A binder for this site on a bacterial SnoaL-like domain protein faces mixed chemistry: acidic and basic side chains lie among nonpolar ones, and covering a charge means paying for the water it loses.

Target: MESNSFVAAKNEQIELLRDGKPLEAFDAFFASSVQMYANDVLFADGAAEGRAKQEPFISAAQSIIGKIEDVVIDETRGLCAFRNLSQFVDGAGVAQQIDGLCWQRWDAGKVVEERYYDGEVMNALLKDGLLQDLAGHMTMKEAE

Starting antibody Fv: VH: QITLKESGPTLVKPTQTLTLTCTVSGFSLLEYLVHWIRQPPGKALEWLGVISFLGYKRYNAAFMSRLTITKDNSKNQVVLTMNNMDPVDTATYYCARHNADYTYFDYWGQGTLVTVSS VL: DIQMTQSPSSLSASVGDRVTITCKASQDIFDDLAWYQQKPGKAPKLLIYDASNRHTGVPDRFSGSGYGTDFTFTISSLQPEDIATYFCQQYLIKPYTFGQGTKLEIK

All structures and outcomes here are computed, and none has been checked by experiment. Numbering is sequential along each chain, and antibody residues are marked heavy or light.

## Trial 1

Problem: Which binds more strongly, heavy R58Y or the starting design?

Solution: The starting design is predicted to, by far, and is kept. Heavy Arg58 in CDR-H2 forms a salt bridge with target Asp19. Neutral tyrosine cannot, which may be why the variant has no reliable placement on the target.

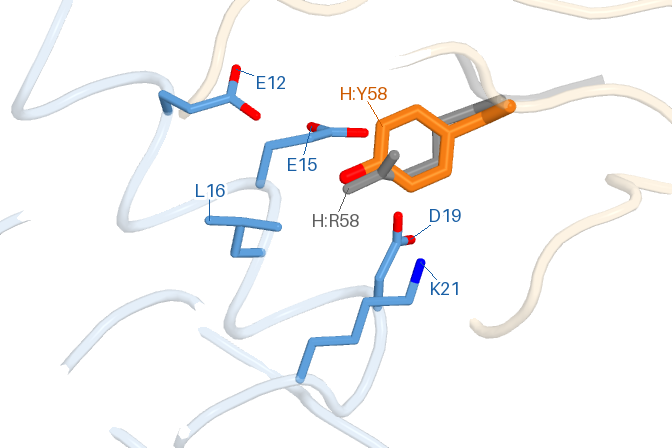
Heavy R58Y near target Asp19 and Lys21, with the old side chain gray, the new one orange and target residues blue. In every panel, a dashed line is a polar contact in that particular model; the description keeps to bonds found in a majority of the models.

## Trial 2

Problem: Would I regret ordering light F30K with light K94E?

Solution: Probably; predicted binding gets far worse. Light Phe30 in CDR-L1 rests against target Lys67 and Gln87, while light Lys94 in CDR-L3 pairs with target Glu15 and Asp19. The new arrangement is uncertain, but either replacement could bring like charges together.

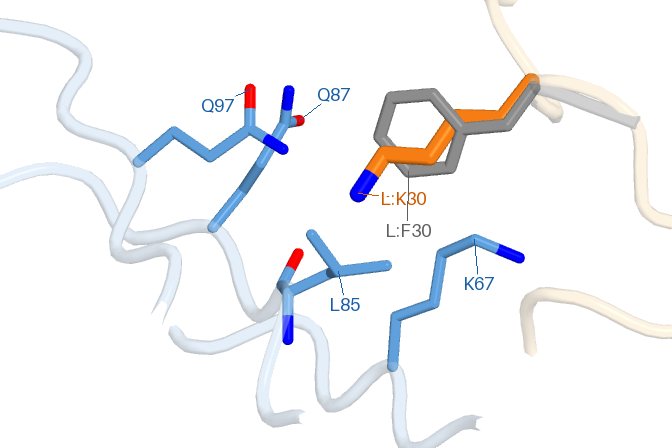
Light F30K, overlaid on the earlier pose, near target Lys67 and Gln87.

## Trial 3

Problem: Does heavy R58S with light K94F gain or lose affinity?

Solution: It loses a great deal of predicted affinity, and no dependable complex emerges. Both replacements remove positive partners of target Asp19, and target Glu15 also loses its lysine, plausibly leaving the acidic patch uncompensated.

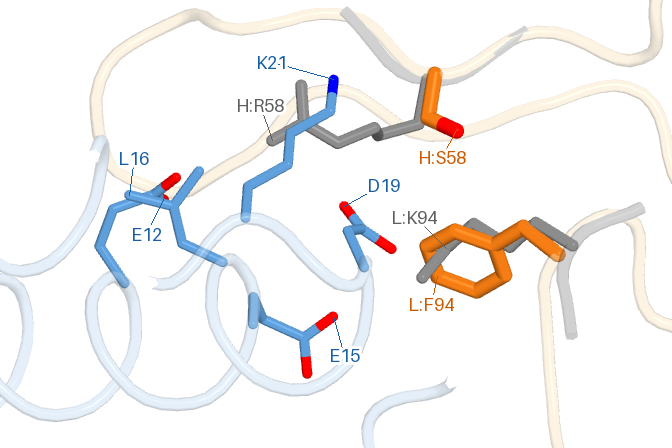
Heavy R58S and light K94F, overlaid on the earlier pose, near target Glu15 and Asp19.

## Trial 4

Problem: Do heavy L30D and light K94Y make the binder less effective?

Solution: Yes, far less in the prediction, which settles on no clear pose. Heavy Leu30 in CDR-H1 lies against target Asn4 and shares a backbone hydrogen bond with target Asn11. Aspartate may be costly to bury there, and tyrosine cannot keep the salt bridges of light Lys94.

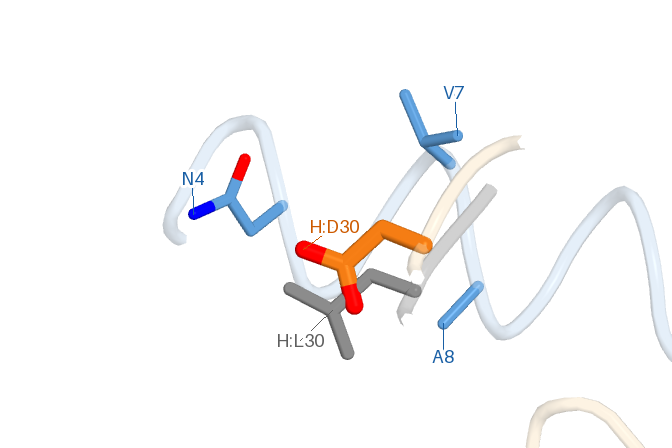
Heavy L30D near target Asn4, Val7 and Ala8.

## Trial 5

Problem: True or false: heavy L54I with heavy N99T weakens binding.

Solution: True; it is expected to bind less well. Heavy Leu54 in CDR-H2 nestles against target Ala8, Glu12 and Phe29, whereas heavy Asn99 in CDR-H3 only grazes target Arg18. Isoleucine branches nearer the backbone and may fit poorly, though the variant's contacts are uncertain.

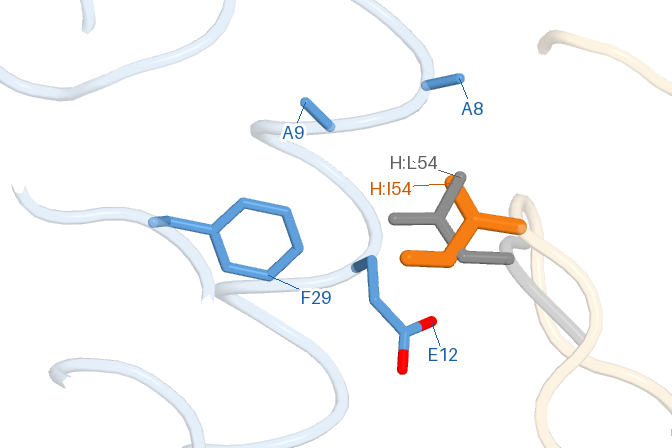
Heavy L54I near target Ala8, Glu12 and Phe29.

## Trial 6

Problem: How does heavy L54I with light F30L rank against the best design so far?

Solution: It ranks lower in predicted binding, without a trustworthy pose. Both replacements reshape nonpolar side chains that touch the target. Suspicion falls again on heavy Ile54, but it has not been tested alone.

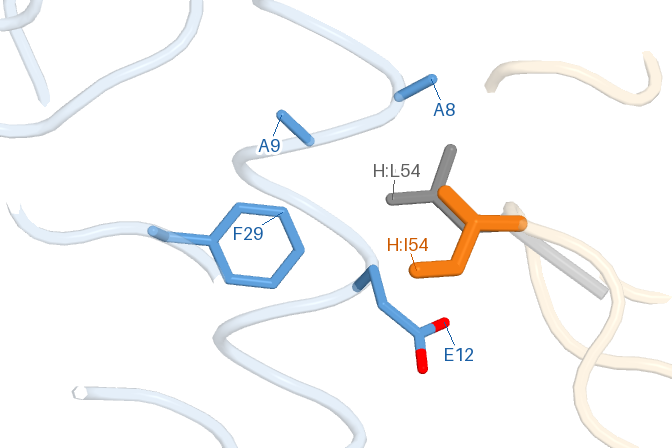
Heavy L54I beside target Ala8, Ala9, Glu12 and Phe29.

## Trial 7

Problem: Is light F30M with light K94Y an order I would regret?

Solution: Probably; modelled binding is far worse, so the starting design still leads. The variant cannot be placed reliably. Every replacement of light Lys94 has accompanied a large loss, suggesting that its salt bridges matter.

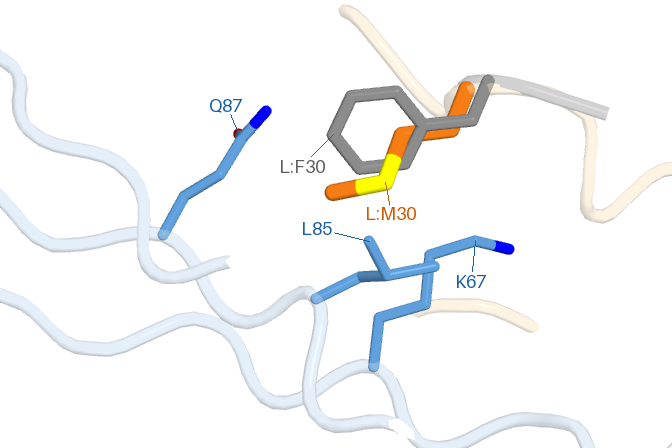
Light F30M near target Lys67, Leu85 and Gln87.

## Trial 8

Problem: Could you tell me whether light F30M alone loses or gains affinity?

Solution: It gains predicted affinity and is carried forward. Methionine keeps the contacts with target Lys67 and Gln87, perhaps fitting more easily than a rigid ring. Elsewhere, heavy Asp101 gains a backbone hydrogen bond with target Arg18. This result points to light K94Y as the cause of the previous loss.

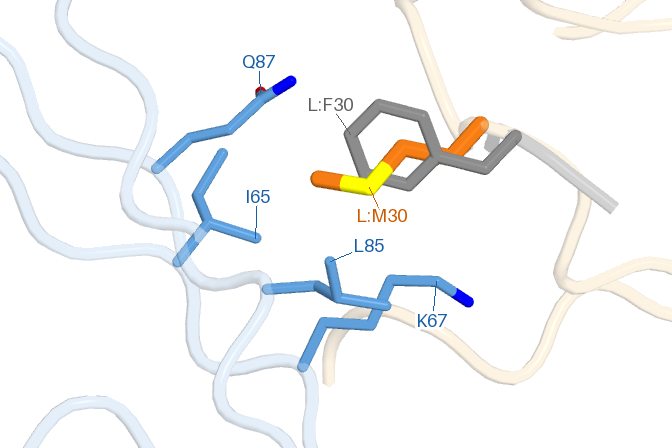
Light F30M beside target Ile65, Lys67, Leu85 and Gln87.

## Trial 9

Problem: Does light H55F render the binder less effective?

Solution: No; it is predicted to be about equally effective, and is not kept. Neither histidine nor phenylalanine makes lasting contact with the target from this CDR-L2 position.

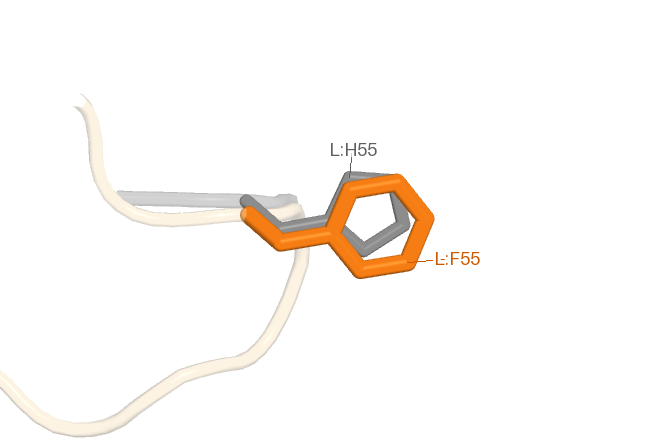
Light H55F, with no target residue close enough to draw.

## Trial 10

Problem: True or false: with heavy L33T and heavy G55D, binding falls below that of the best design so far.

Solution: False; predicted binding is far better, and both are carried forward. Heavy Leu33 in CDR-H1 touches target Glu15, a contact threonine gives up. Heavy position 55 in CDR-H2 has no steady contact before or after.

The gains lie elsewhere: heavy Leu54 reaches target Ala9, heavy Tyr56 meets target Leu16, and heavy Asp101 trades its hydrogen bond with target Arg18 for a salt bridge with target Lys10. The loops may settle differently, but neither replacement can be credited alone.

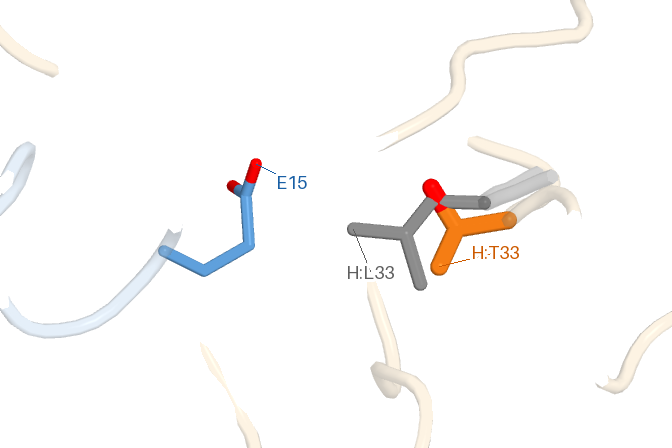
Heavy L33T near target Glu15.

## Trial 11

Problem: Which binds more strongly, heavy S52D with light D31Y or the best design so far?

Solution: The best design so far, by a wide predicted margin. Heavy Ser52 in CDR-H2 hydrogen-bonds to target Glu12, which would probably repel aspartate. Light Asp31 in CDR-L1 forms a salt bridge with target Lys67 that tyrosine cannot supply. The variant's own pose is unresolved.

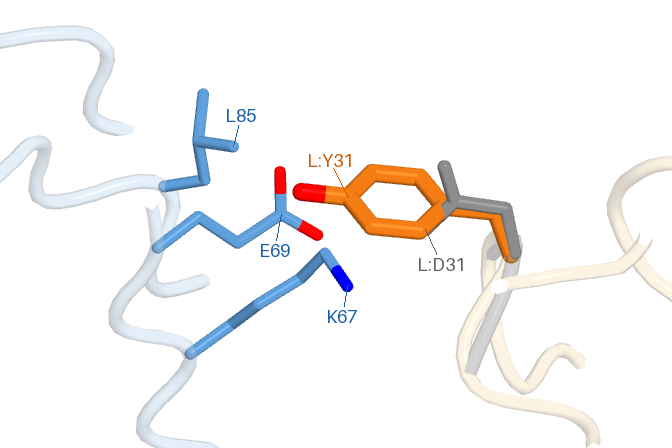
Light D31Y, overlaid on the earlier pose, near target Lys67 and Glu69.

## Trial 12

Problem: Would I regret ordering heavy F53Y?

Solution: Not really; computed binding is about unchanged, so phenylalanine stays. Either ring at this CDR-H2 position touches target Ala8 and Asn11, and the backbone hydrogen bond with target Glu12 persists. Tyrosine leans on target Glu12 instead of Glu15, with no evident benefit.

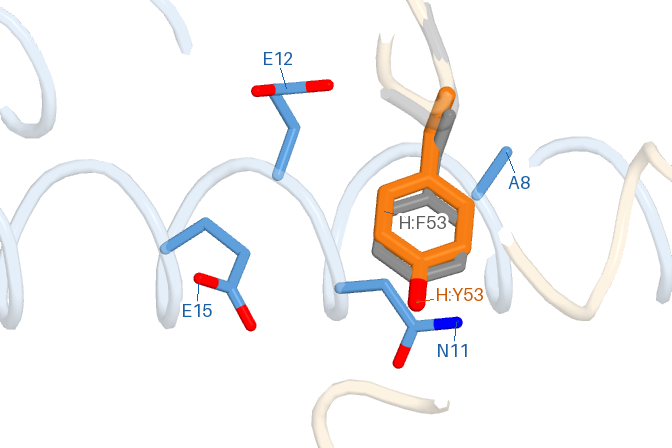
Heavy F53Y near target Ala8, Asn11, Glu12 and Glu15.

## Trial 13

Problem: Is affinity lost or gained with heavy Y56V and light M30D?

Solution: Predicted affinity drops sharply, and no convincing pose remains. Valine is probably too short to cover target Glu12 and Leu16 as heavy Tyr56 does. Aspartate might pair with target Lys67, but sacrifices the nonpolar surface of light Met30. Either could be responsible.

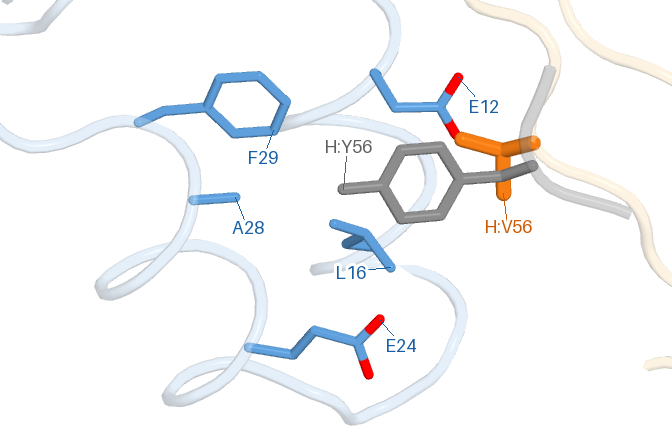
Heavy Y56V, overlaid on the earlier pose, near target Glu12 and Leu16.

## Trial 14

Problem: Do heavy N99Y and light L92A make the binder less effective?

Solution: Yes, it is modelled as far less effective. Light Leu92 in CDR-L3 sits against target Ile65 and Lys67, whereas alanine merely brushes target Ile65 and Arg18. Heavy position 99 stays marginal, so the missing leucine surface is a likely, though unproven, cause.

Heavy Arg58 also loses packing against target Asp19, and heavy Ala100 against target Ile14, while heavy Asp101 regains its hydrogen bond with target Arg18.

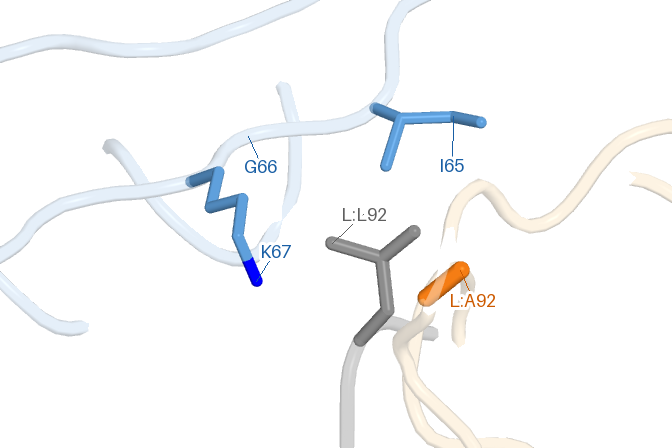
Light L92A near target Ile65, Gly66 and Lys67.

## Trial 15

Problem: True or false: with heavy L29F and heavy N99H, the binder no longer binds as well.

Solution: False; it is predicted to bind better, and both are kept. Heavy position 29 in CDR-H1 has no steady target contact with either side chain, and heavy His99 loses asparagine's faint contacts with target Glu15 and Arg18.

Heavy Leu30 now reaches target Val7 and Ala8, suggesting an indirect effect on loop shape that cannot be assigned to one replacement. Heavy Ala100 and Asp101 change contacts as in the previous trial, so those shifts alone do not explain the gain.

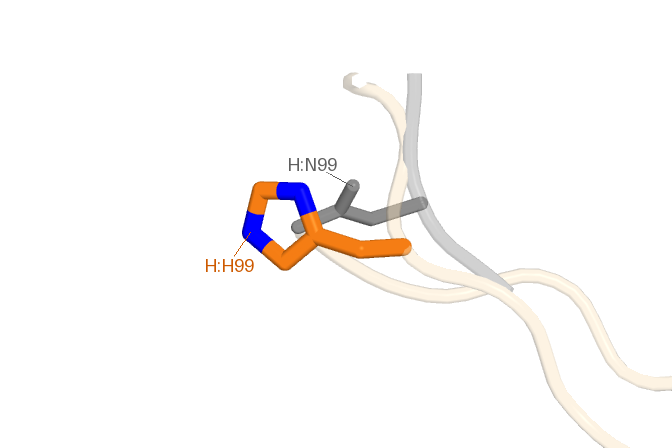
Heavy N99H, with no target residue close enough to draw.

## What this target wants

The overall best design carries light F30M and heavy L29F, L33T, G55D and N99H, and is predicted to bind far better than the start.

Final design: VH: QITLKESGPTLVKPTQTLTLTCTVSGFSFLEYTVHWIRQPPGKALEWLGVISFLDYKRYNAAFMSRLTITKDNSKNQVVLTMNNMDPVDTATYYCARHHADYTYFDYWGQGTLVTVSS VL: DIQMTQSPSSLSASVGDRVTITCKASQDIMDDLAWYQQKPGKAPKLLIYDASNRHTGVPDRFSGSGYGTDFTFTISSLQPEDIATYFCQQYLIKPYTFGQGTKLEIK

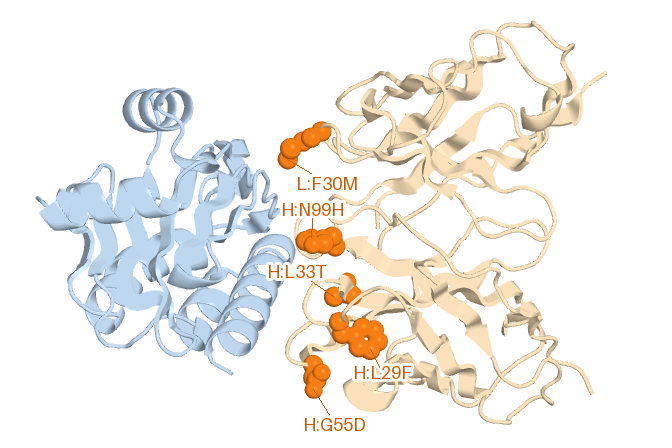
The final complex, with the target pale blue, the binder pale orange and side chains that differ from the start as orange spheres.

The predictions favor matched charges: positive heavy Arg58 and light Lys94 facing the patch of target Glu12, Glu15 and Asp19, and negative light Asp31 and Asp32 beside target Lys67. Small, neutral heavy Ser52 supplies a hydrogen bond to target Glu12, and CDR-H3 holds target Arg18.

They also favor sizeable nonpolar or aromatic side chains at heavy 30, 53, 54 and 56 along the target helix, with phenylalanine or tyrosine serving at heavy 53. Near target Ile65 and Lys67, they favor leucine at light 92 and methionine at light 30. Loop positions with little direct contact are worth varying too.

Although most of the evidence comes from paired replacements, the predictions argue against removing salt-bridge partners, bringing like charges together, and shrinking the side chains at heavy 56 and light 92.